User: The target is a DUF4250 domain-containing protein from Verrucomicrobiae, and the binder is an 86-residue minibinder.

Target sequence: MNLRAFETIHPDLLPGLVNTSLRNDCEDLEDLCRTHDLDQEFVEARLGELGYAYVEGLRQFRQSPINRTGDSLPLRPSTDSTSQ

Starting design: SRLERLRAARLFLEEVRRISDQLVRIGKEQGLSPGDDFKDFAEDSLAVIERRAAGFSPEVRRAIKRSFIMIVRKHYPKVALDMLNN

Here is the predicted structure of the unmutated complex.
Amino acid sequence: MNLRAFETIHPDLLPGLVNTSLRNDCEDLEDLCRTHDLDQEFVEARLGELGYAYVEGLRQFRQSPINRTGDSLPLRPSTDSTSQ
Amino acid sequence: SRLERLRAARLFLEEVRRISDQLVRIGKEQGLSPGDDFKDFAEDSLAVIERRAAGFSPEVRRAIKRSFIMIVRKHYPKVALDMLNN
């Protein structure tokens, strides 16, 4: 899928799709953005609205664990107040 | 009100069906392996959905997860089984 497909893809599917591409098709986020002709700041902002941030050491986007509790994170509120 | 929450739940379940249909379509179009790549894609996507659903009752949240998994099951029965065990 390319950037135009992202306009038709439901936002809830984007973190999984991006992480799948990072795992299988691309070396890191820079490579993914270059390959798909995407603006890296745009990708980070879009996934940030879903509570996801890129973790360089994992080469994956991650959010708080939902599978365990589904609760708000014990993160520092002043640094994460803009994410949901 | 109770009626407003029931309507919101119904609309969200309809959205979840659309999300689940698109998930399966993308998995097929991109040729994702069923056991690892599609499973991870599906699990990541369900986690986003469940976070959005956190304000619903436990009964509604179970229905949301079940609705998602039932569509996955039609095309990826082993993945759906694994998701039920999580």
């Amino acid at each position: 899928m390319n950037l135009r497909a992202f306009e038709t893809i439901h936002p809830d599917l984007l973190p999984g799709l991006v992480n799948t591409s990072l795992r299988n098709d691309c070396e890191d986020l820079e490579d993914l953005c270059r390959t798909h002709d995407l603006d890296q700041e745009f990708v980070e902002a879009r996934l940030g609205e879903l509570g996801y941030a890129y973790v360089e050491g994992l080469r994956q986007f991650r959010q708080s664990p939902i599978n365990r509790t589904g609760d708000s994170l014990p993160l520092r509120p002043s640094t994460d107040s803009t994410s949901q | 009100s109770r009626l407003e929450r029931l309507r919101a739940a119904r609309l969200f379940l309809e959205e979840v069906r659309r999300i689940s249909d698109q998930l399966v379509r993308i998995g097929k179009e991109q040729g994702l392996s069923p056991g690892d790549d599609f499973k991870d894609f599906a699990e990541d996507s369900l986690a986003v959905i469940e976070r959005r659903a956190a304000g619903f009752s436990p009964e509604v949240r179970r229905a949301i997860k079940r609705s998602f998994i039932m569509i996955v099951r039609k095309h990826y029965p082993k993945v759906a089984l694994d998701m039920l065990n999580n």

How does this design sit on the target?

Reply: It uses two helices. On helix 1, binder I19, L23 and I26 cover a hydrophobic patch formed by target I9, L13 and L17, while binder E15 and Q22 hydrogen-bond to target H10. On helix 2, binder F41 lies over target L13, G16 and L17. Salt bridges join binder D40 to target R23 and binder R52 to target D12. All structures and binding changes here are a computational model's predictions, not observations.

User: What does Q22E/R51N do?

Reply: It is predicted to be advantageous and becomes the baseline. Binder E22 keeps glutamine's contact with target L13 and its hydrogen bond to the H10 backbone, but loses the one to T8. On helix 2, N51 gives up arginine's contacts with target Q63 and I66 and hydrogen-bonds to T69. Either mutation could account for the gain.

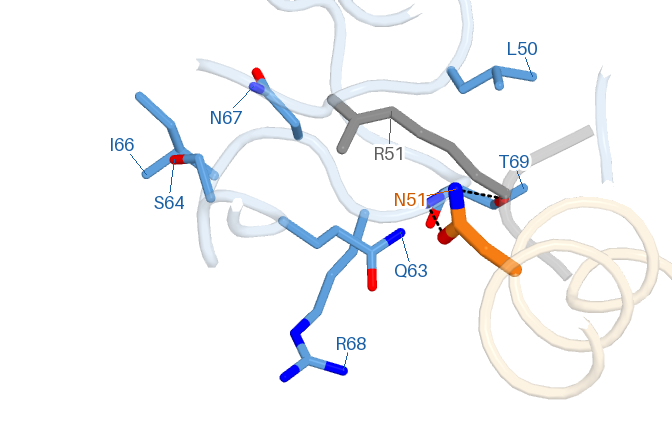
R51N near target Q63, I66 and T69, with the old side chain in gray, the new one in orange and target residues in blue. Dashes in these pictures mark polar contacts in a single prediction; the description keeps to bonds found in a majority of the models.

User: And adding D37S/V48I, both on helix 2?

Reply: Predicted affinity is lower, so the baseline stays. Binder S37 still hydrogen-bonds to target N24 but loses aspartate's contact with T20. Binder I48 meets target D12, P15 and Y52, as valine does. The cost may lie in the lost contact or in isoleucine's extra bulk.

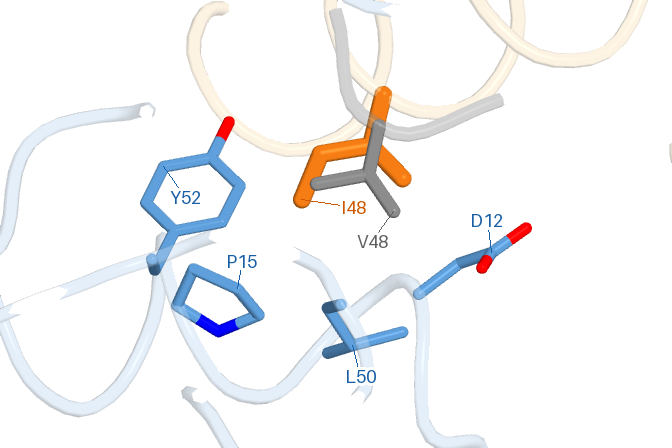
V48I beside target D12, P15 and Y52.

User: How does E22A/S45M fare?

Reply: It is far less likely to bind, by the model, and is dropped. No reliable binding arrangement emerges. Alanine cannot make glutamate's hydrogen bond to the target H10 backbone, and methionine may crowd target D12 and L13, which the small binder S45 only grazes.

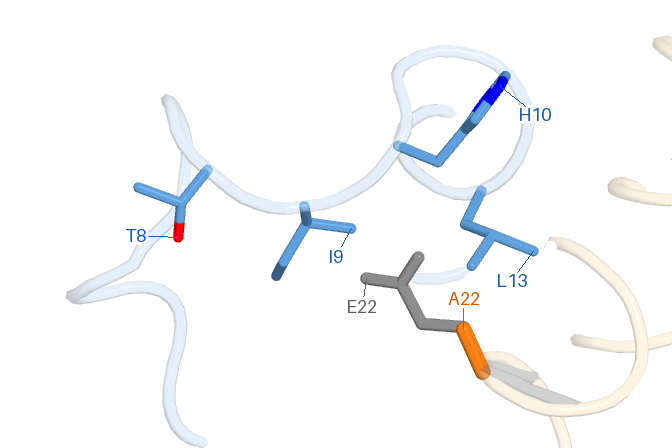
E22A laid onto the earlier design's pose, near target T8, H10 and L13.

User: What about Q30F/D44Y?

Reply: The pair is predicted to be tolerated, with no clear gain, so it is not kept. Binder F30 trades glutamine's contacts with target M1 and N2, including a backbone hydrogen bond, for L17. Binder Y44 extends beyond target G16 to N19 and T20 and hydrogen-bonds to Q60. The gains and losses may cancel.

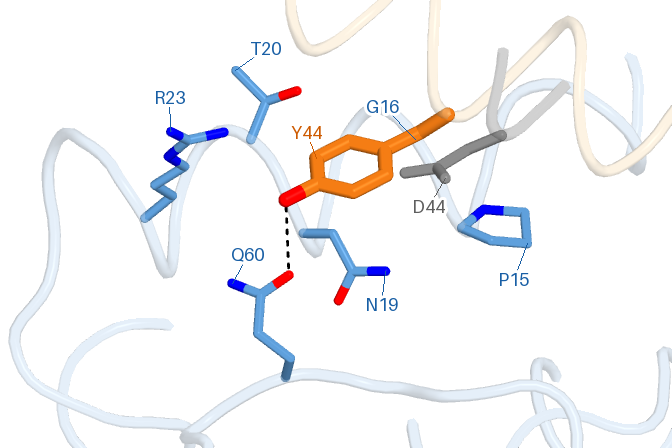
D44Y with target G16, N19, T20 and Q60.

User: What happens with E15A/F41M?

Reply: Predicted affinity is about the same, and the baseline stands. Binder A15 loses the hydrogen bond to target H10. Binder M41 stays against target G16 and L17 but leaves L13. This suggests that neither that hydrogen bond nor an aromatic ring at binder position 41 is essential.

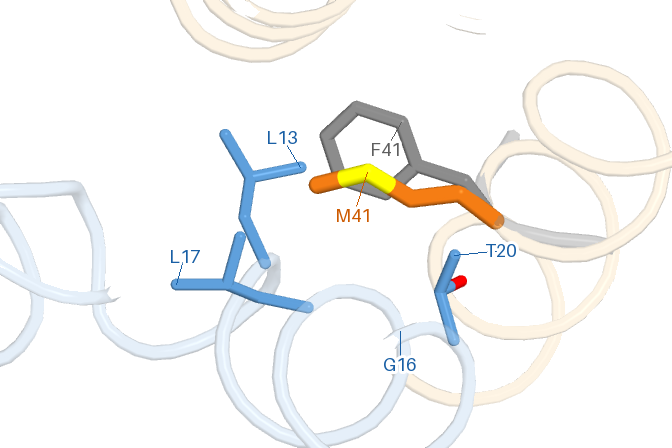
F41M over target L13, G16 and L17.

User: And Q30K/L46F?

Reply: This mutant is about as likely to bind, by the model, and is not adopted. Binder K30 leaves target M1 and N2 for L17, against which lysine's long hydrocarbon stem can plausibly rest. Binder position 46 makes no lasting target contact as either leucine or phenylalanine.

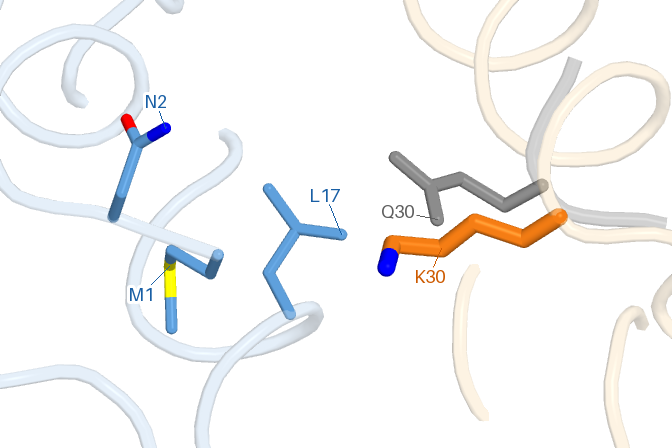
Q30K near target M1, N2 and L17.

User: What does I19D/I26G do on helix 1?

Reply: It is predicted to be severely damaging and is discarded. In the baseline, binder I19 rests against target H10, D12 and L13, and binder I26 against target I9 and L17. The model cannot place the mutant with confidence. Both hydrophobic side chains are gone, aspartate probably repels target D12, and glycine may loosen the helix.

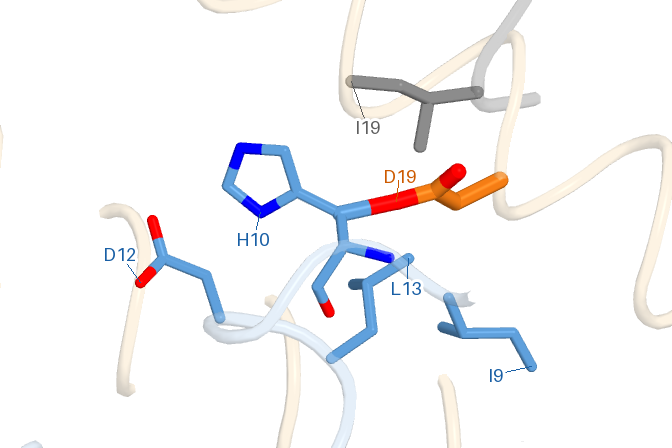
I19D among target H10, D12 and L13.

User: How about D40A/F41M?

Reply: Predicted affinity hardly moves, so the baseline is unchanged. Binder A40 loses the salt bridge to target R23, and binder M41 again keeps target G16 and L17 without L13. The salt bridge seems dispensable, as such pairs often are when water competes for the charges.

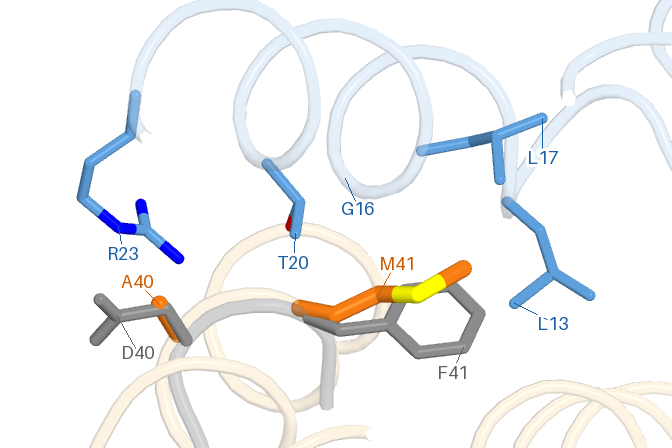
F41M and D40A with target L13, G16, L17 and R23.

User: What comes of I26A/F41E?

Reply: It is predicted to bind much more weakly and is set aside. Binder A26 scarcely reaches target I9 and L17, which isoleucine covers. Binder E41 loses target L13 and hydrogen-bonds to T20, but lays a charge against G16 and L17. That bond probably cannot repay the lost hydrophobic cover and the cost of taking a carboxylate out of water.

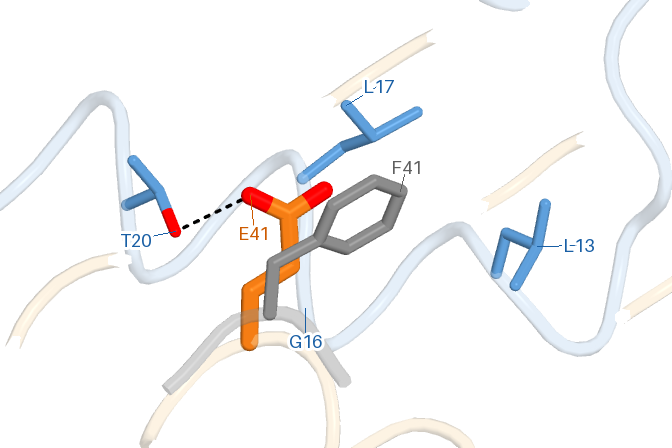
F41E beside target G16, L17 and T20.

User: And D40G/D44G on helix 2?

Reply: Predicted affinity is higher, making this the new baseline. The salt bridge to target R23 disappears, both glycines only skim the surface around target G16, and binder S45 now settles against target L13. Glycine usually destabilizes a helix, but removing two charged side chains may let this one fit the target more closely.

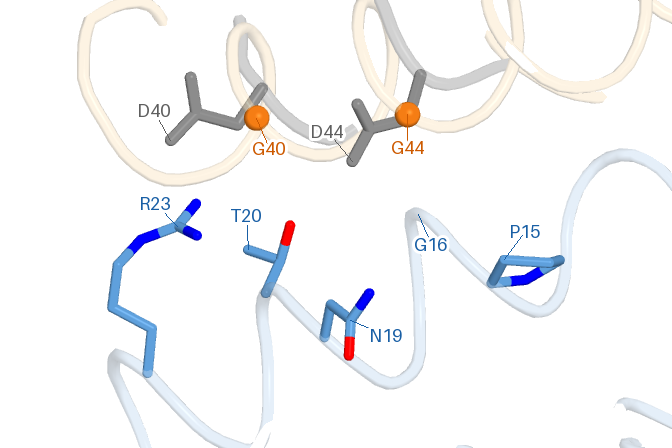
D44G and D40G facing target G16, T20 and R23.

User: What is the effect of F41V/A54H?

Reply: The mutant is predicted to bind more tightly, and both mutations join the baseline. Binder V41 keeps target G16, L17 and a backbone hydrogen bond to T20. It gives up target L13 but nestles against M1 and T20, while binder I26 regains target L17. Binder position 54 has no steady contact before or after, so a better fit by compact valine is plausible, though its effect is not isolated.

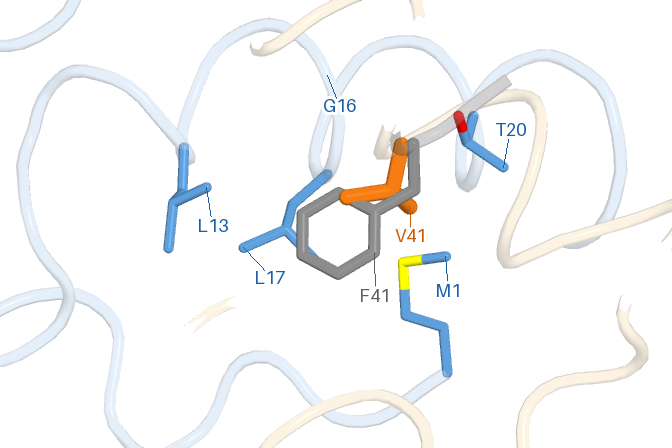
F41V among target M1, G16, L17 and T20.

User: How does E15R/V48W compare?

Reply: Predicted affinity is far lower, and neither mutation is kept. Binder R15 swaps the hydrogen bond to target H10 for a salt bridge with D12, and binder W48 leaves target P15 for L50. The whole binder shifts, pulling its I19 off target H10 and L13 and breaking its E22 hydrogen bond. The new contacts appear to come at the expense of more valuable ones.

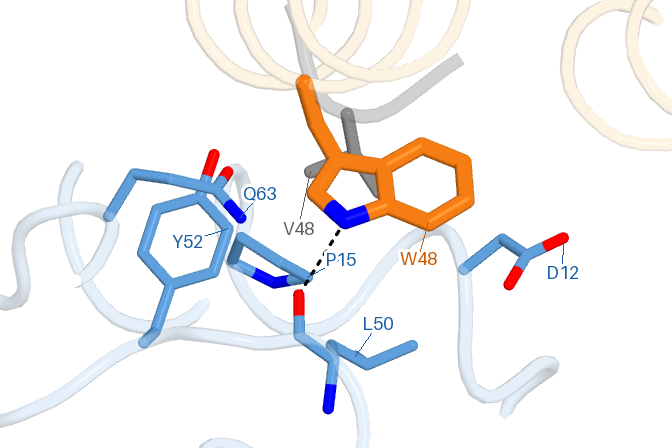
V48W near target D12, P15, L50 and Y52.

User: What about I19V/N51Q?

Reply: It is predicted to be tolerated, without displacing the baseline. Binder V19 holds target H10 and L13 while losing D12, and binder Q51 moves from target Q63 to L73. A slightly smaller hydrophobic residue seems sufficient at binder position 19.

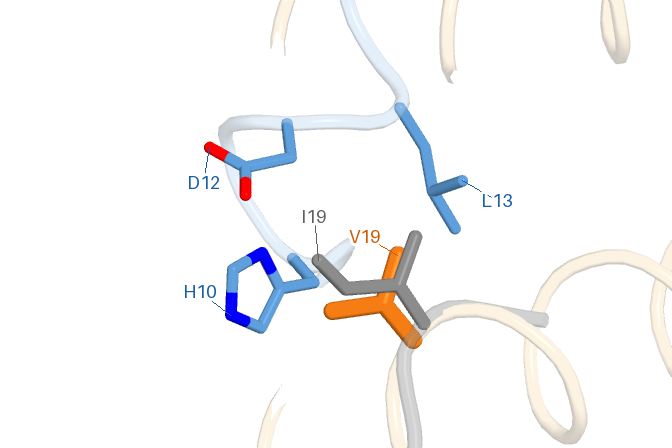
I19V beside target H10, D12 and L13.

User: And S45I/H54Q?

Reply: By the model, this mutant is much less likely to bind, so the baseline holds. Its placement on the target is uncertain. Binder H54 has no regular target partner in the baseline, whereas binder S45 sits against target L13. Isoleucine may be too large there, echoing S45M, although both come with a second mutation.

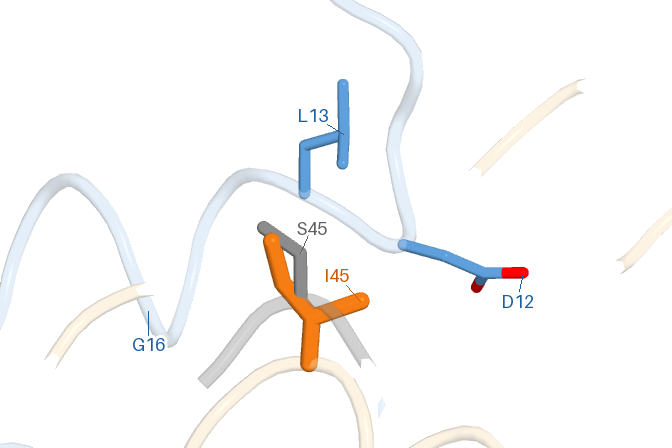
S45I with target D12, L13 and G16.

User: What does Q30L/V41H give?

Reply: It is predicted to bind far more weakly and is not carried forward. Binder L30 reaches target L17 but cannot hydrogen-bond to the N2 backbone. Binder H41 keeps target L17 and the backbone bond to T20, but loses valine's close fit with M1, G16 and T20. Hydrogen bonds from binder E22 and D36 also vanish. A polar ring may suit this hydrophobic site poorly.

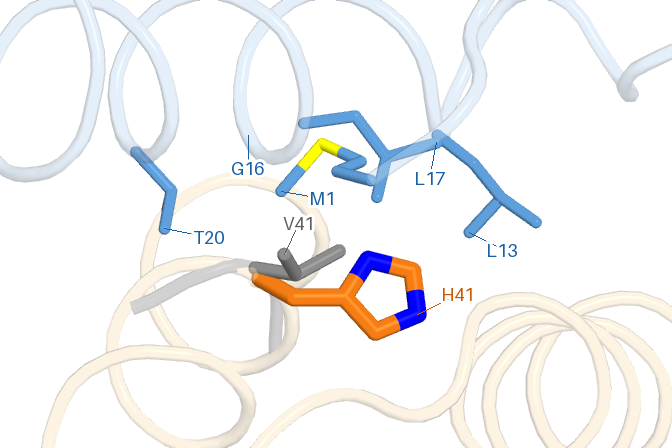
V41H among target M1, G16, L17 and T20.

User: How about E15L/L23R?

Reply: The pair is predicted to be highly damaging and is dropped. The model settles on no dependable complex. Leucine removes binder E15's hydrogen bond to target H10, but that loss is tolerated in E15A/F41M. Suspicion therefore falls more on L23R, which puts a charge where the binder's leucine meets target L13.

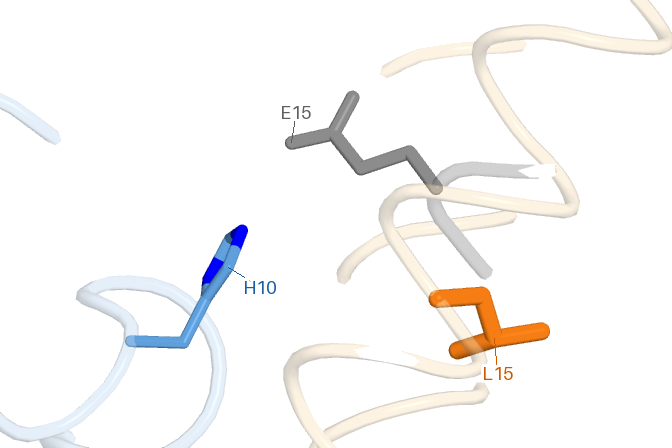
E15L laid onto the earlier design's pose, next to target H10.

User: What happens with E15D/R52S?

Reply: It is far less likely to bind, by the model, leaving the baseline in place. There is no trustworthy structure from which to read new contacts. Serine cannot replace binder R52's salt bridge to target D12. Binder D15 also keeps a negative charge near that target aspartate, a repulsion that may matter more without the arginine.

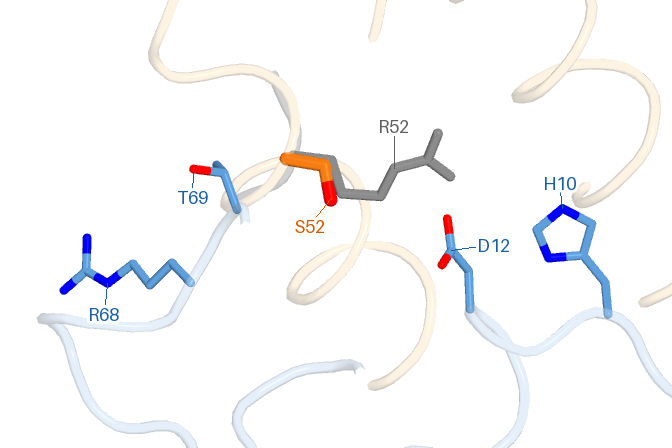
R52S laid onto the earlier design's pose, near target H10 and D12.

User: And Q30G/A47G?

Reply: Predicted affinity is much lower, so the mutant is discarded. Binder G30 loses glutamine's contact and backbone hydrogen bond with target N2, and binder G47 loses alanine's faint touch on target Y52. These contacts hardly explain so large a drop, since earlier mutants tolerate losing that bond. The added glycines may instead destabilize the helices.

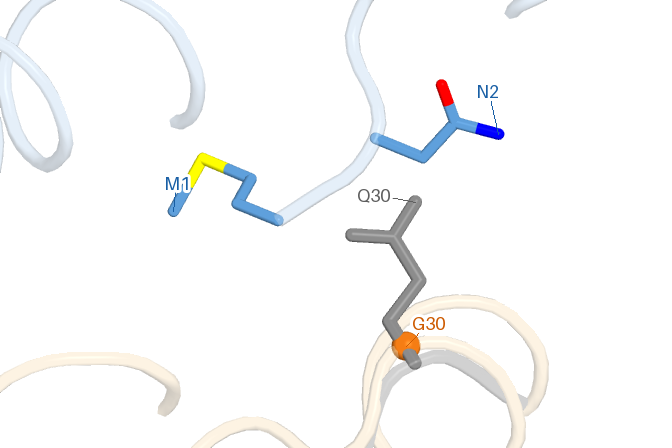
Q30G near target M1 and N2.

User: Which design comes out best overall?

Reply: The one carrying Q22E/D40G/F41V/D44G/R51N/A54H. Its predicted affinity is far higher than the starting design's, and its interface is modelled with confidence.

Final design: SRLERLRAARLFLEEVRRISDELVRIGKEQGLSPGDDFKGVAEGSLAVIENRAHGFSPEVRRAIKRSFIMIVRKHYPKVALDMLNN

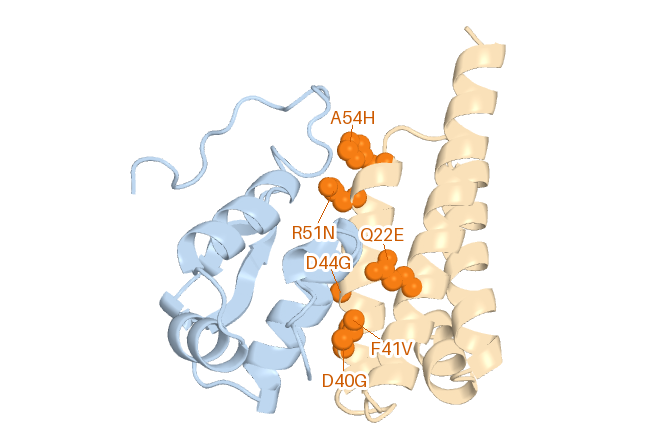
The final complex, with the target in pale blue, the binder in pale orange and side chains that differ from the start as orange spheres.

User: What does this target want from a binder?

Reply: The predictions favor hydrophobic cover for target I9, L13 and L17, supplied by binder positions 19, 23, 26 and 41. Isoleucine or valine serves at 19, leucine at 23, isoleucine at 26 and valine at 41. Small residues suit the binder face opposite target L13 and G16, with glycine at 40 and 44 and serine at 45. Valine at binder position 48 fits against target P15 and Y52.

Around that core, the favored design has binder R52 paired with target D12, and binder E22, Q30 and D37 hydrogen-bonded to target H10, N2 and N24, respectively.

Because the mutations come in pairs, each position's preference is an inference. On the binder, the predictions argue against charged or polar residues in the hydrophobic patch, shrinking 26, bulk at 45 or 48, losing arginine at 52, and glycines at 30 and 47.